Biochemist: The target is a DUF5064 domain-containing protein from Pseudomonadales, with this sequence: MFKPGRLSRVHFPHGCSRQHFACDIEYSVHNDPDSGQVLQVSMRGEVDGKPFSEEFELHRDIAYNVFSRVARIAVRHGLCLPGGPVLHGRADYDAMFADIRNKLSLTADEPLPW

The starting design is a 94-residue minibinder: SNRYRRRIAALRGFLKTLLDIMESLIDHSDMSESDKRRFRRGVRDIRRRVDKSDLRRVASNFIKLAIEVSKKASEEYADVIDFLLVIGLAIAFV

This is the structural model for those sequences.
Amino acid sequence: MFKPGRLSRVHFPHGCSRQHFACDIEYSVHNDPDSGQVLQVSMRGEVDGKPFSEEFELHRDIAYNVFSRVARIAVRHGLCLPGGPVLHGRADYDAMFADIRNKLSLTADEPLPW
Amino acid sequence: SNRYRRRIAALRGFLKTLLDIMESLIDHSDMSESDKRRFRRGVRDIRRRVDKSDLRRVASNFIKLAIEVSKKASEEYADVIDFLLVIGLAIAFV
């Protein structure tokens, strides 16, 4: 389920109540005095009852490139072709990608070369 | 710099979490035991390299494995596989 700045995913395997996946992705763009504009991403959740929490940063140019080209890269690898849609939740991921791009654009003066 | 190294370490840790998710998916799927052994071997091979090899190459190998798993996993796992691929691509493209 998508909201601006957050994407949540949950899976409970069919016929199995003990094995599940849950993840909450939170992201924001901020200006770092040393690095300039950065995308901060945090992910927390659990898999098979084991919790995880991960955080990382991507510089603006890398973040914009990644989240502008994910669909094209997926197509190049045959992931989004008719008859085999790996990205079944694509609308929510596209919303997240667009939100990330907008946040990067709203805080940037230079157009990206892509 | 120390910030760059911390970023790379965080992404390697992230990839280890993705491997844990993939392994759980394989374990609970209804694919053949032969396929499960092959994919578990793939997970083990990537995990062995995650701290030792180029991050982009390891993430690319993870994506290739996820694609192969997607061919055998039932549709109920499509959302988990989508998650693995999106995040794996983000790491590989860094």
């Amino acid at each position: 389920m998508f909201k601006p700045g957050r994407l949540s995913r949950v899976h409970f395997p069919h016929g199995c109540s003990r094995q599940h996946f849950a993840c909450d992705i939170e992201y924001s763009v901020h200006n770092d005095p040393d690095s300039g504009q950065v995308l901060q991403v945090s992910m927390r959740g659990e898999v098979d009852g084991k919790p995880f929490s991960e955080e990382f940063e991507l510089h603006r140019d890398i973040a914009y490139n990644v989240f502008s080209r994910v669909a094209r890269i997926a197509v190049r690898h045959g992931l989004c072709l008719p008859g085999g849609p790996v990205l079944h939740g694509r609308a929510d991921y596209d919303a997240m990608f667009a939100d990330i791009r907008n946040k990067l654009s709203l805080t940037a003066d230079e157009p990206l070369p892509w | 710099s120390n910030r760059y190294r911390r970023r790379i370490a965080a992404l390697r840790g992230f990839l280890k979490t993705l491997l844990d998710i993939m392994e759980s998916l394989i374990d609970h799927s209804d694919m053949s035991e032969s396929d499960k052994r092959r994919f578990r071997r793939g997970v083990r091979d990537i995990r062995r390299r995650v701290d030792k090899s180029d991050l982009r190459r390891v993430a690319s190998n993870f994506i290739k494995l996820a694609i192969e798993v997607s061919k055998k996993a039932s549709e109920e796992y499509a959302d988990v596989i989508d998650f693995l691929l999106v995040i794996g691509l983000a790491i590989a493209f860094v």

What is the site like?

Structural biologist: It spans strands, helices and loops of the target, with aromatic and aliphatic side chains alongside charged ones. The binder meets it mainly through helices 1 and 4, with some help from helix 3. Every structure and binding outcome here comes from a prediction model, and none from a laboratory measurement.

Biochemist: The first round is F93A, in the binder's helix 4, where the phenylalanine rests against target I73. What happens without the ring?

Structural biologist: The variant is expected to be a stronger binder and becomes the working design, on which the next swap is made. A93 touches target V66, and its backbone hydrogen-bonds to target R69, while binder I63 and K64 gain contact with target H77. A small side chain may let the helices settle closer.

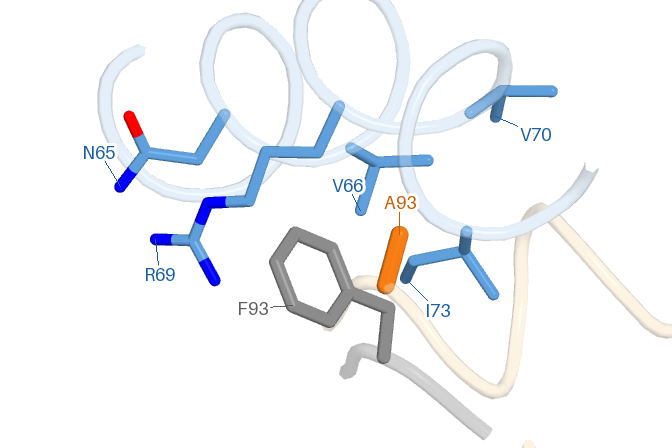
F93A near target V66, R69 and I73, with the old side chain in gray, the new one in orange and target residues in blue. These views use one predicted model apiece and draw its polar contacts as dashes; the description keeps to bonds found in a majority of the models.

Biochemist: In helix 1, I21 lies against target V47 and F52. What does I21V do?

Structural biologist: Binding is expected to be about the same, so isoleucine stays. Valine reaches both of those partners, which suggests that a slightly shorter branched chain can cover this hydrophobic patch.

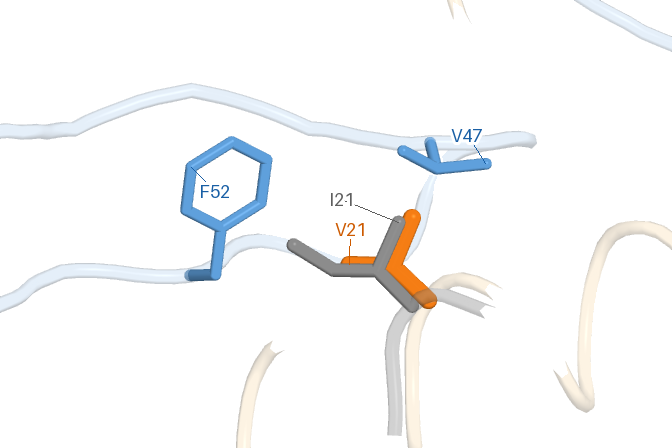
I21V beside target V47 and F52.

Biochemist: On the same helix, G13 only grazes target E54. How does G13R fare?

Structural biologist: It is expected to make a stronger binder, and R13 joins the working design. The arginine lies along target E54 and forms a salt bridge with it, although binder T17 loses its hydrogen bond to that glutamate. The likely benefit is a long, positive side chain facing an acid where glycine offers neither surface nor charge.

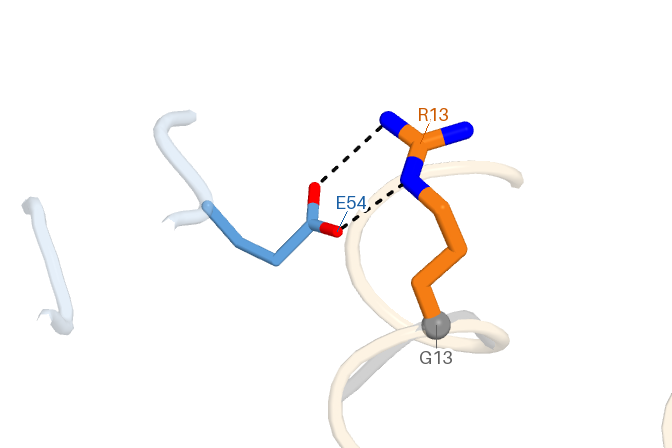
G13R beside target E54, with the old binder laid onto the new pose.

Biochemist: F83, in helix 4, sits among target R9, F21, C23 and Y93. What about F83W?

Structural biologist: That design is expected to be a weaker binder, so it is set aside. Tryptophan keeps those neighbours and adds target I25 and M43, but binder V80 loses touch with target F21. The larger ring may disturb the packing around it, even as it reaches more residues.

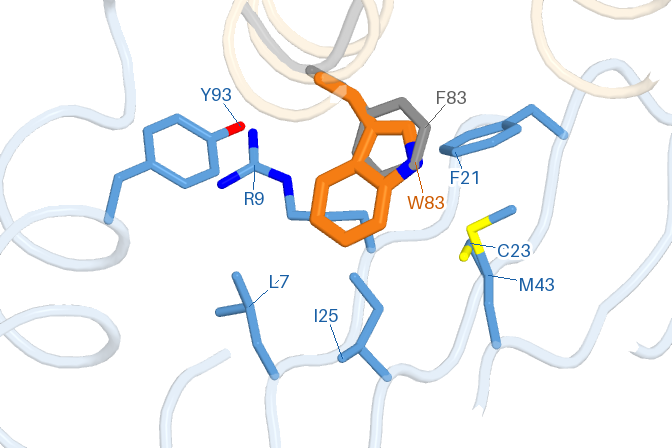
F83W among target R9, F21, C23, I25, M43 and Y93.

Biochemist: Binder A93 now touches target V66, R69 and V70, with its backbone hydrogen bond to R69. Does A93S matter?

Structural biologist: It is expected to be an equally good binder, and alanine remains. Serine has the same neighbours, though the backbone bond disappears. Since either does better than phenylalanine, small size seems to be the main requirement here.

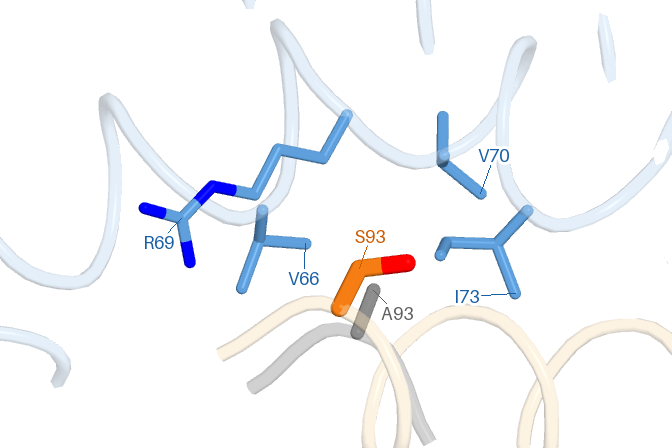
A93S with target V66, R69, V70 and I73.

Biochemist: Over in helix 3, I63 leans on target H77. What comes of I63E?

Structural biologist: A weaker binder is expected, and the swap is dropped. Glutamate still touches target H77, but elsewhere binder Y77 parts from target H11, and binder F83 from target Y93. A nonpolar side chain probably suits this spot better than a carboxylate, which is costly to shield from water.

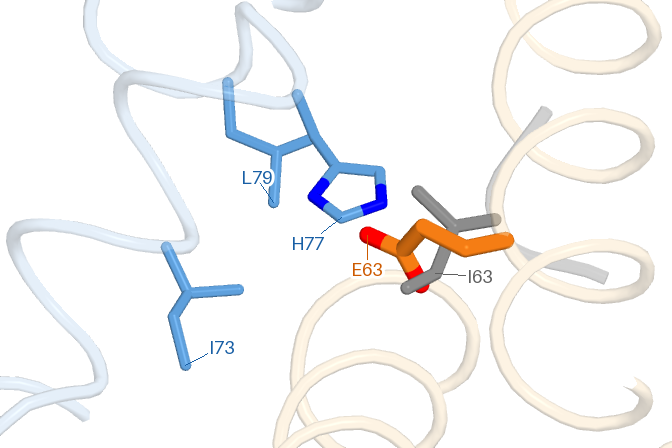
I63E near target I73, H77 and L79.

Biochemist: A turn away, binder S60 hydrogen-bonds to that same target H77. And with S60Y?

Structural biologist: Expected binding is essentially unchanged, so the working design keeps serine. Tyrosine gives up the hydrogen bond and rests on target I73 instead, perhaps trading one interaction for another of similar worth.

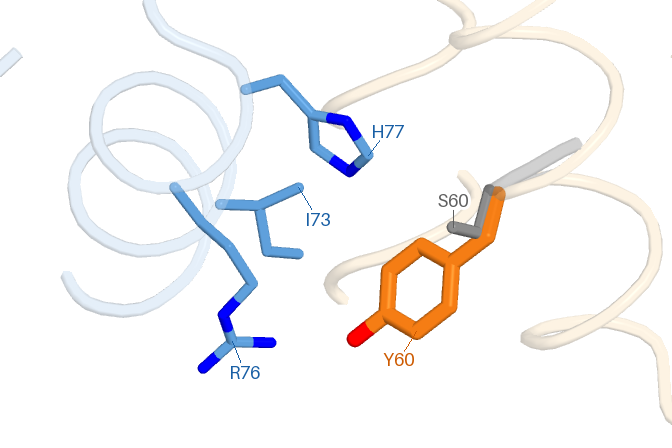
S60Y near target I73, R76 and H77.

Biochemist: A90, in helix 4, makes only glancing contact with target V66 and V70. What is the result of A90L?

Structural biologist: It is expected to be neither a stronger nor a weaker binder, and it is not kept. Leucine merely brushes those valines and target F56. The added hydrophobic bulk apparently finds no snug fit.

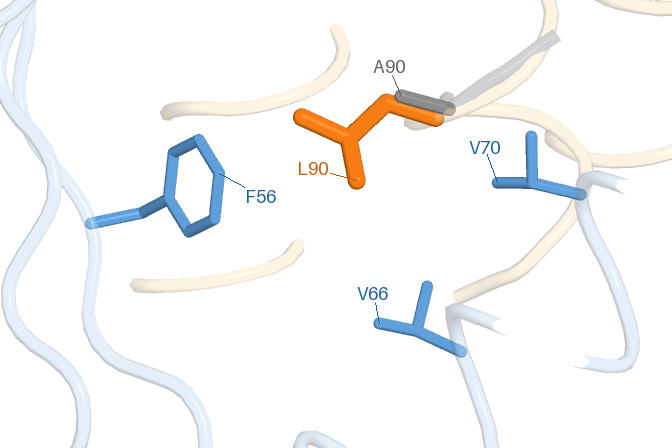
A90L with target F56, V66 and V70.

Biochemist: Back in helix 1, R7 lies against target F56 and L58 in the working design. How does R7F turn out?

Structural biologist: This one is expected to be a stronger binder, and F7 is carried forward. The ring keeps both partners and extends to target I62, which binder Y4 now touches too. These neighbours are all hydrophobic, so an aromatic ring plausibly matches them better than a chain with a charged tip.

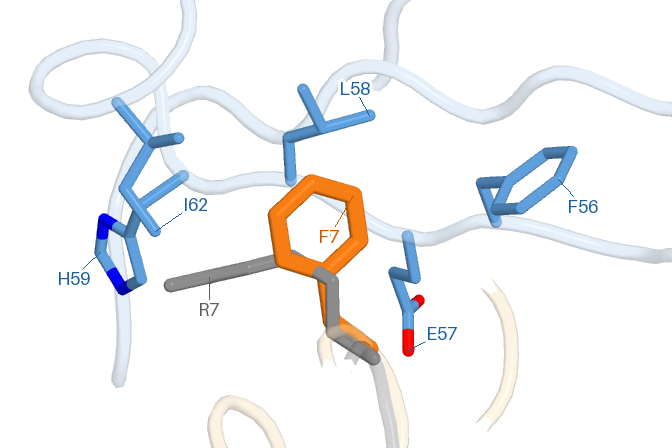
R7F near target F56, L58 and I62.

Biochemist: D82, in helix 4, touches the target loop at L87 and H88 and hydrogen-bonds to its backbone at H88 and G89. What does D82A do?

Structural biologist: The variant is expected to be a comparable binder, so aspartate stays. Alanine loses the hydrogen bonds but still touches target L87 and H88, and binder D79 gains contact with that histidine. Those bonds may do little more than repay the cost of taking the aspartate out of water.

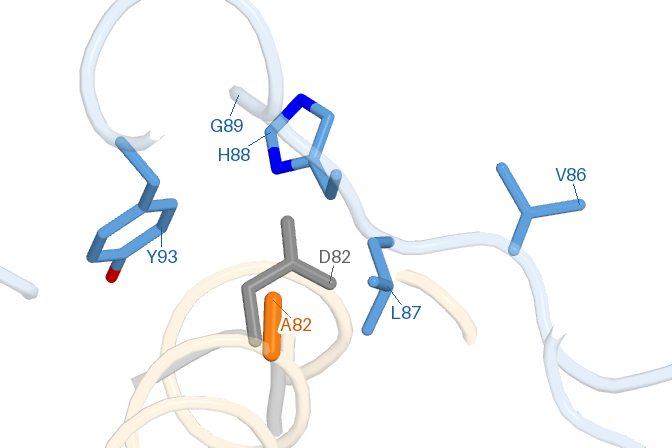
D82A beside target L87, H88 and G89.

Biochemist: R3, near the start of helix 1, forms salt bridges with target D32 and E57 and a hydrogen bond with target S35. What about R3P?

Structural biologist: With proline, the design is expected to be a weaker binder, and arginine is retained. P3 has no lasting contact with the target, and binder F14 comes away from target F56. Losing the charge pairs is the likely cause, though proline could also alter the start of the helix.

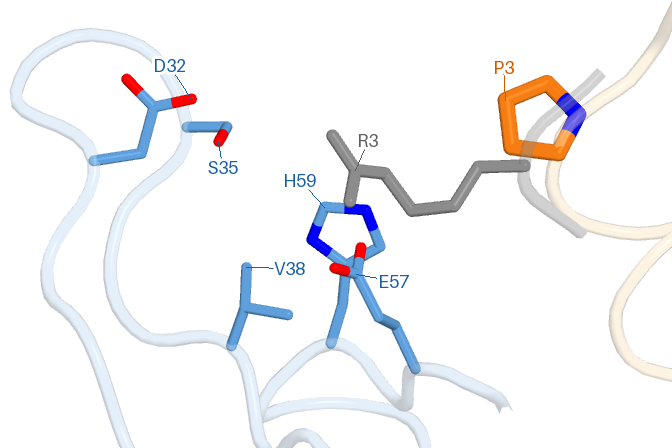
R3P near target D32, S35 and E57.

Biochemist: This round returns to binder F83, currently against target F21 and C23. How does F83M compare?

Structural biologist: It is expected to be a much weaker binder, so phenylalanine stays. Methionine touches target F21 and Y93 but no longer C23, and binder E76 loses its hydrogen bond to the backbone of target H14. Taken with the tryptophan result, this suggests that the pocket prefers a flat, rigid ring of phenylalanine's size.

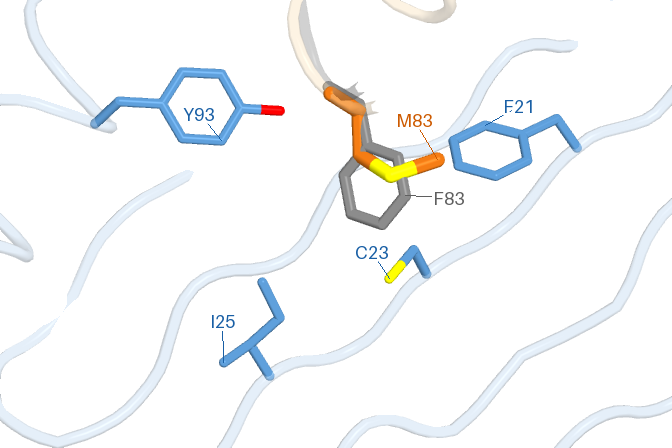
F83M among target F21, C23, I25 and Y93.

Biochemist: Binder I21 now rests on target F21 and V47. What happens with I21W?

Structural biologist: The expectation is a weaker binder, and the working design stands. Tryptophan keeps those contacts and adds target A22, C23 and F52, but binder F83 loses target F21, and binder F14 loses target F56. As valine is tolerated here, the trouble is probably bulk that displaces neighbouring side chains.

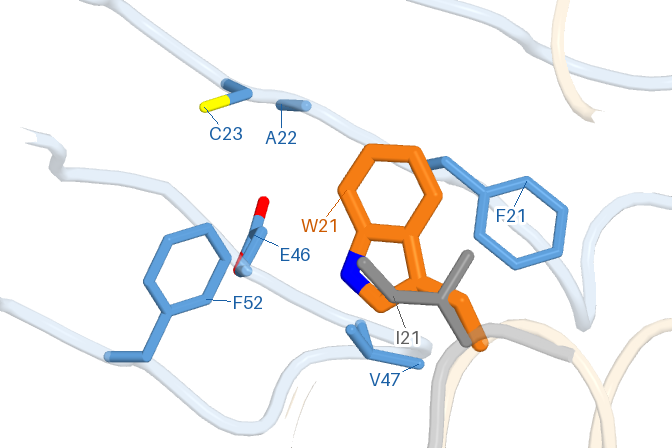
I21W among target F21, A22, C23, V47 and F52.

Biochemist: I87, in helix 4, just skims target I25 and M43. And I87H?

Structural biologist: That is expected to be a weaker binder and is not adopted. Histidine touches target Y93, while binder R13 loses its packing against target E54, and binder F14 against target F52. A polar ring may be a poor fit for these largely hydrophobic surroundings.

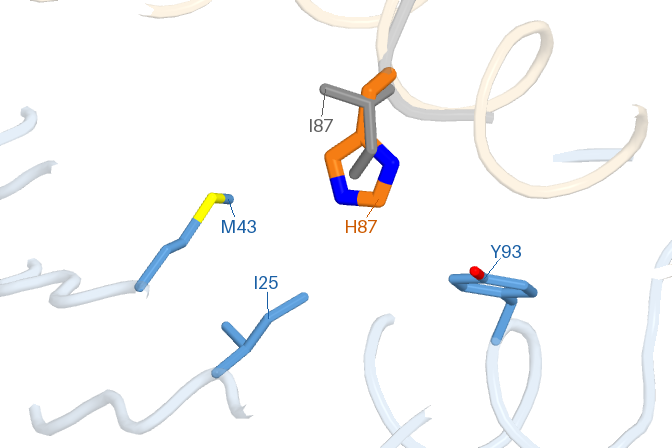
I87H with target I25, M43 and Y93.

Biochemist: K52 sits in a binder loop and has no consistent contact with the target. What does K52V change?

Structural biologist: Expected binding stays about level, and lysine is kept. Valine does not engage the target either, so the position is presumably too far away to matter much.

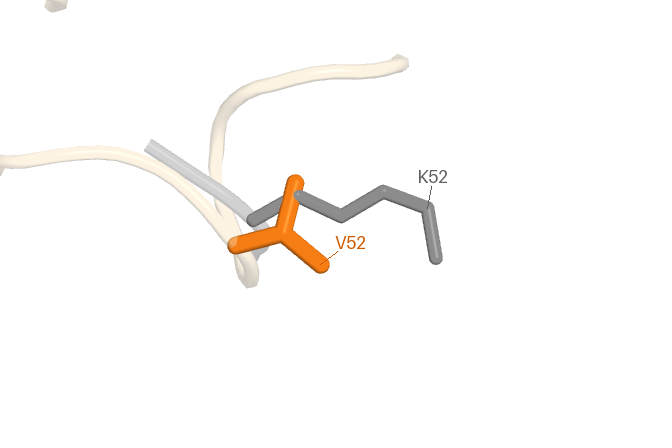
K52V, with no target residue close enough to be drawn.

Biochemist: F14, in helix 1, lies against target M43, F52, E54 and F56. How does F14M fare?

Structural biologist: The swap is expected to give a weaker binder, so F14 remains. Methionine keeps the other partners but loses target F52. The salt bridges from binder R3 to target D32 and from binder D20 to target K50 also go. The ring may bridge the target's phenylalanines and steady helix 1 in a way that a flexible chain cannot.

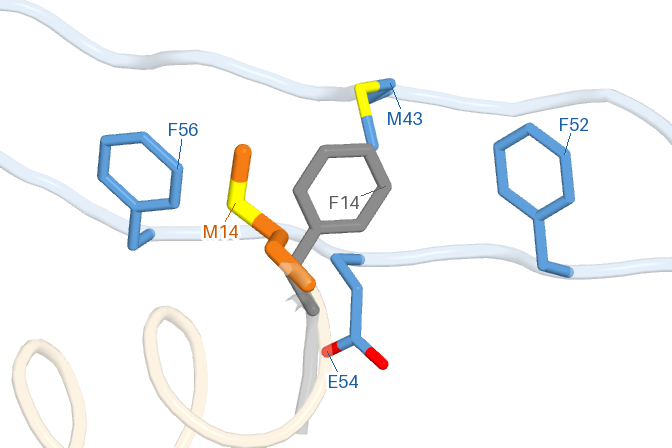
F14M among target M43, F52, E54 and F56.

Biochemist: Which design comes out best overall?

Structural biologist: The one carrying F93A+G13R+R7F. It is expected to be a much stronger binder than the start, and its interface is predicted with confidence. Its sequence is: SNRYRRFIAALRRFLKTLLDIMESLIDHSDMSESDKRRFRRGVRDIRRRVDKSDLRRVASNFIKLAIEVSKKASEEYADVIDFLLVIGLAIAAV

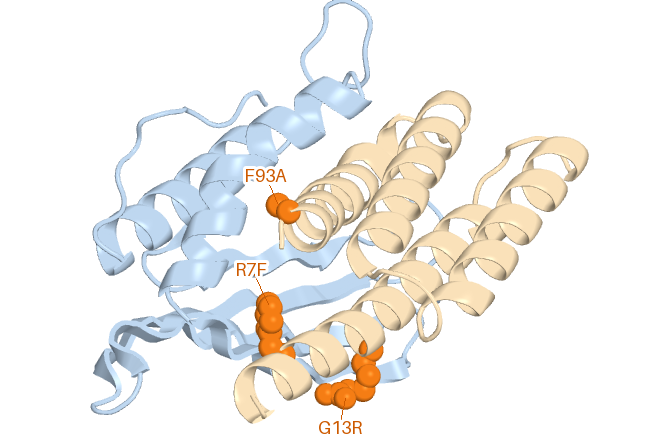
The whole final complex, with the target in pale blue, the binder in pale orange and the side chains that differ from the start as orange spheres.

Biochemist: So what does this target want from a binder?

Structural biologist: The predictions favor hydrophobic side chains of well-matched size, flanked by complementary charges. On helix 1, that means phenylalanine at 7 against target F56, L58 and I62, phenylalanine at 14 against target M43, F52 and F56, and isoleucine or valine at 21. Arginine is favored at 3, facing target D32 and E57, and at 13, facing target E54.

On helix 4, they favor phenylalanine at 83 against target F21 and C23, where a swap brings the largest predicted loss, along with isoleucine over histidine at 87 and a small residue, alanine or serine, at 93. On helix 3, nonpolar I63 suits target H77. Binder positions 52, 60, 82 and 90 tolerate the alternatives tried.

They argue against large rings at binder positions 21 and 93, tryptophan at 83, methionine at 14 or 83, glutamate at 63 and proline at 3. Touching more of the target is not enough to improve predicted binding: a side chain seems to help when it fits its own patch and leaves room for its neighbours.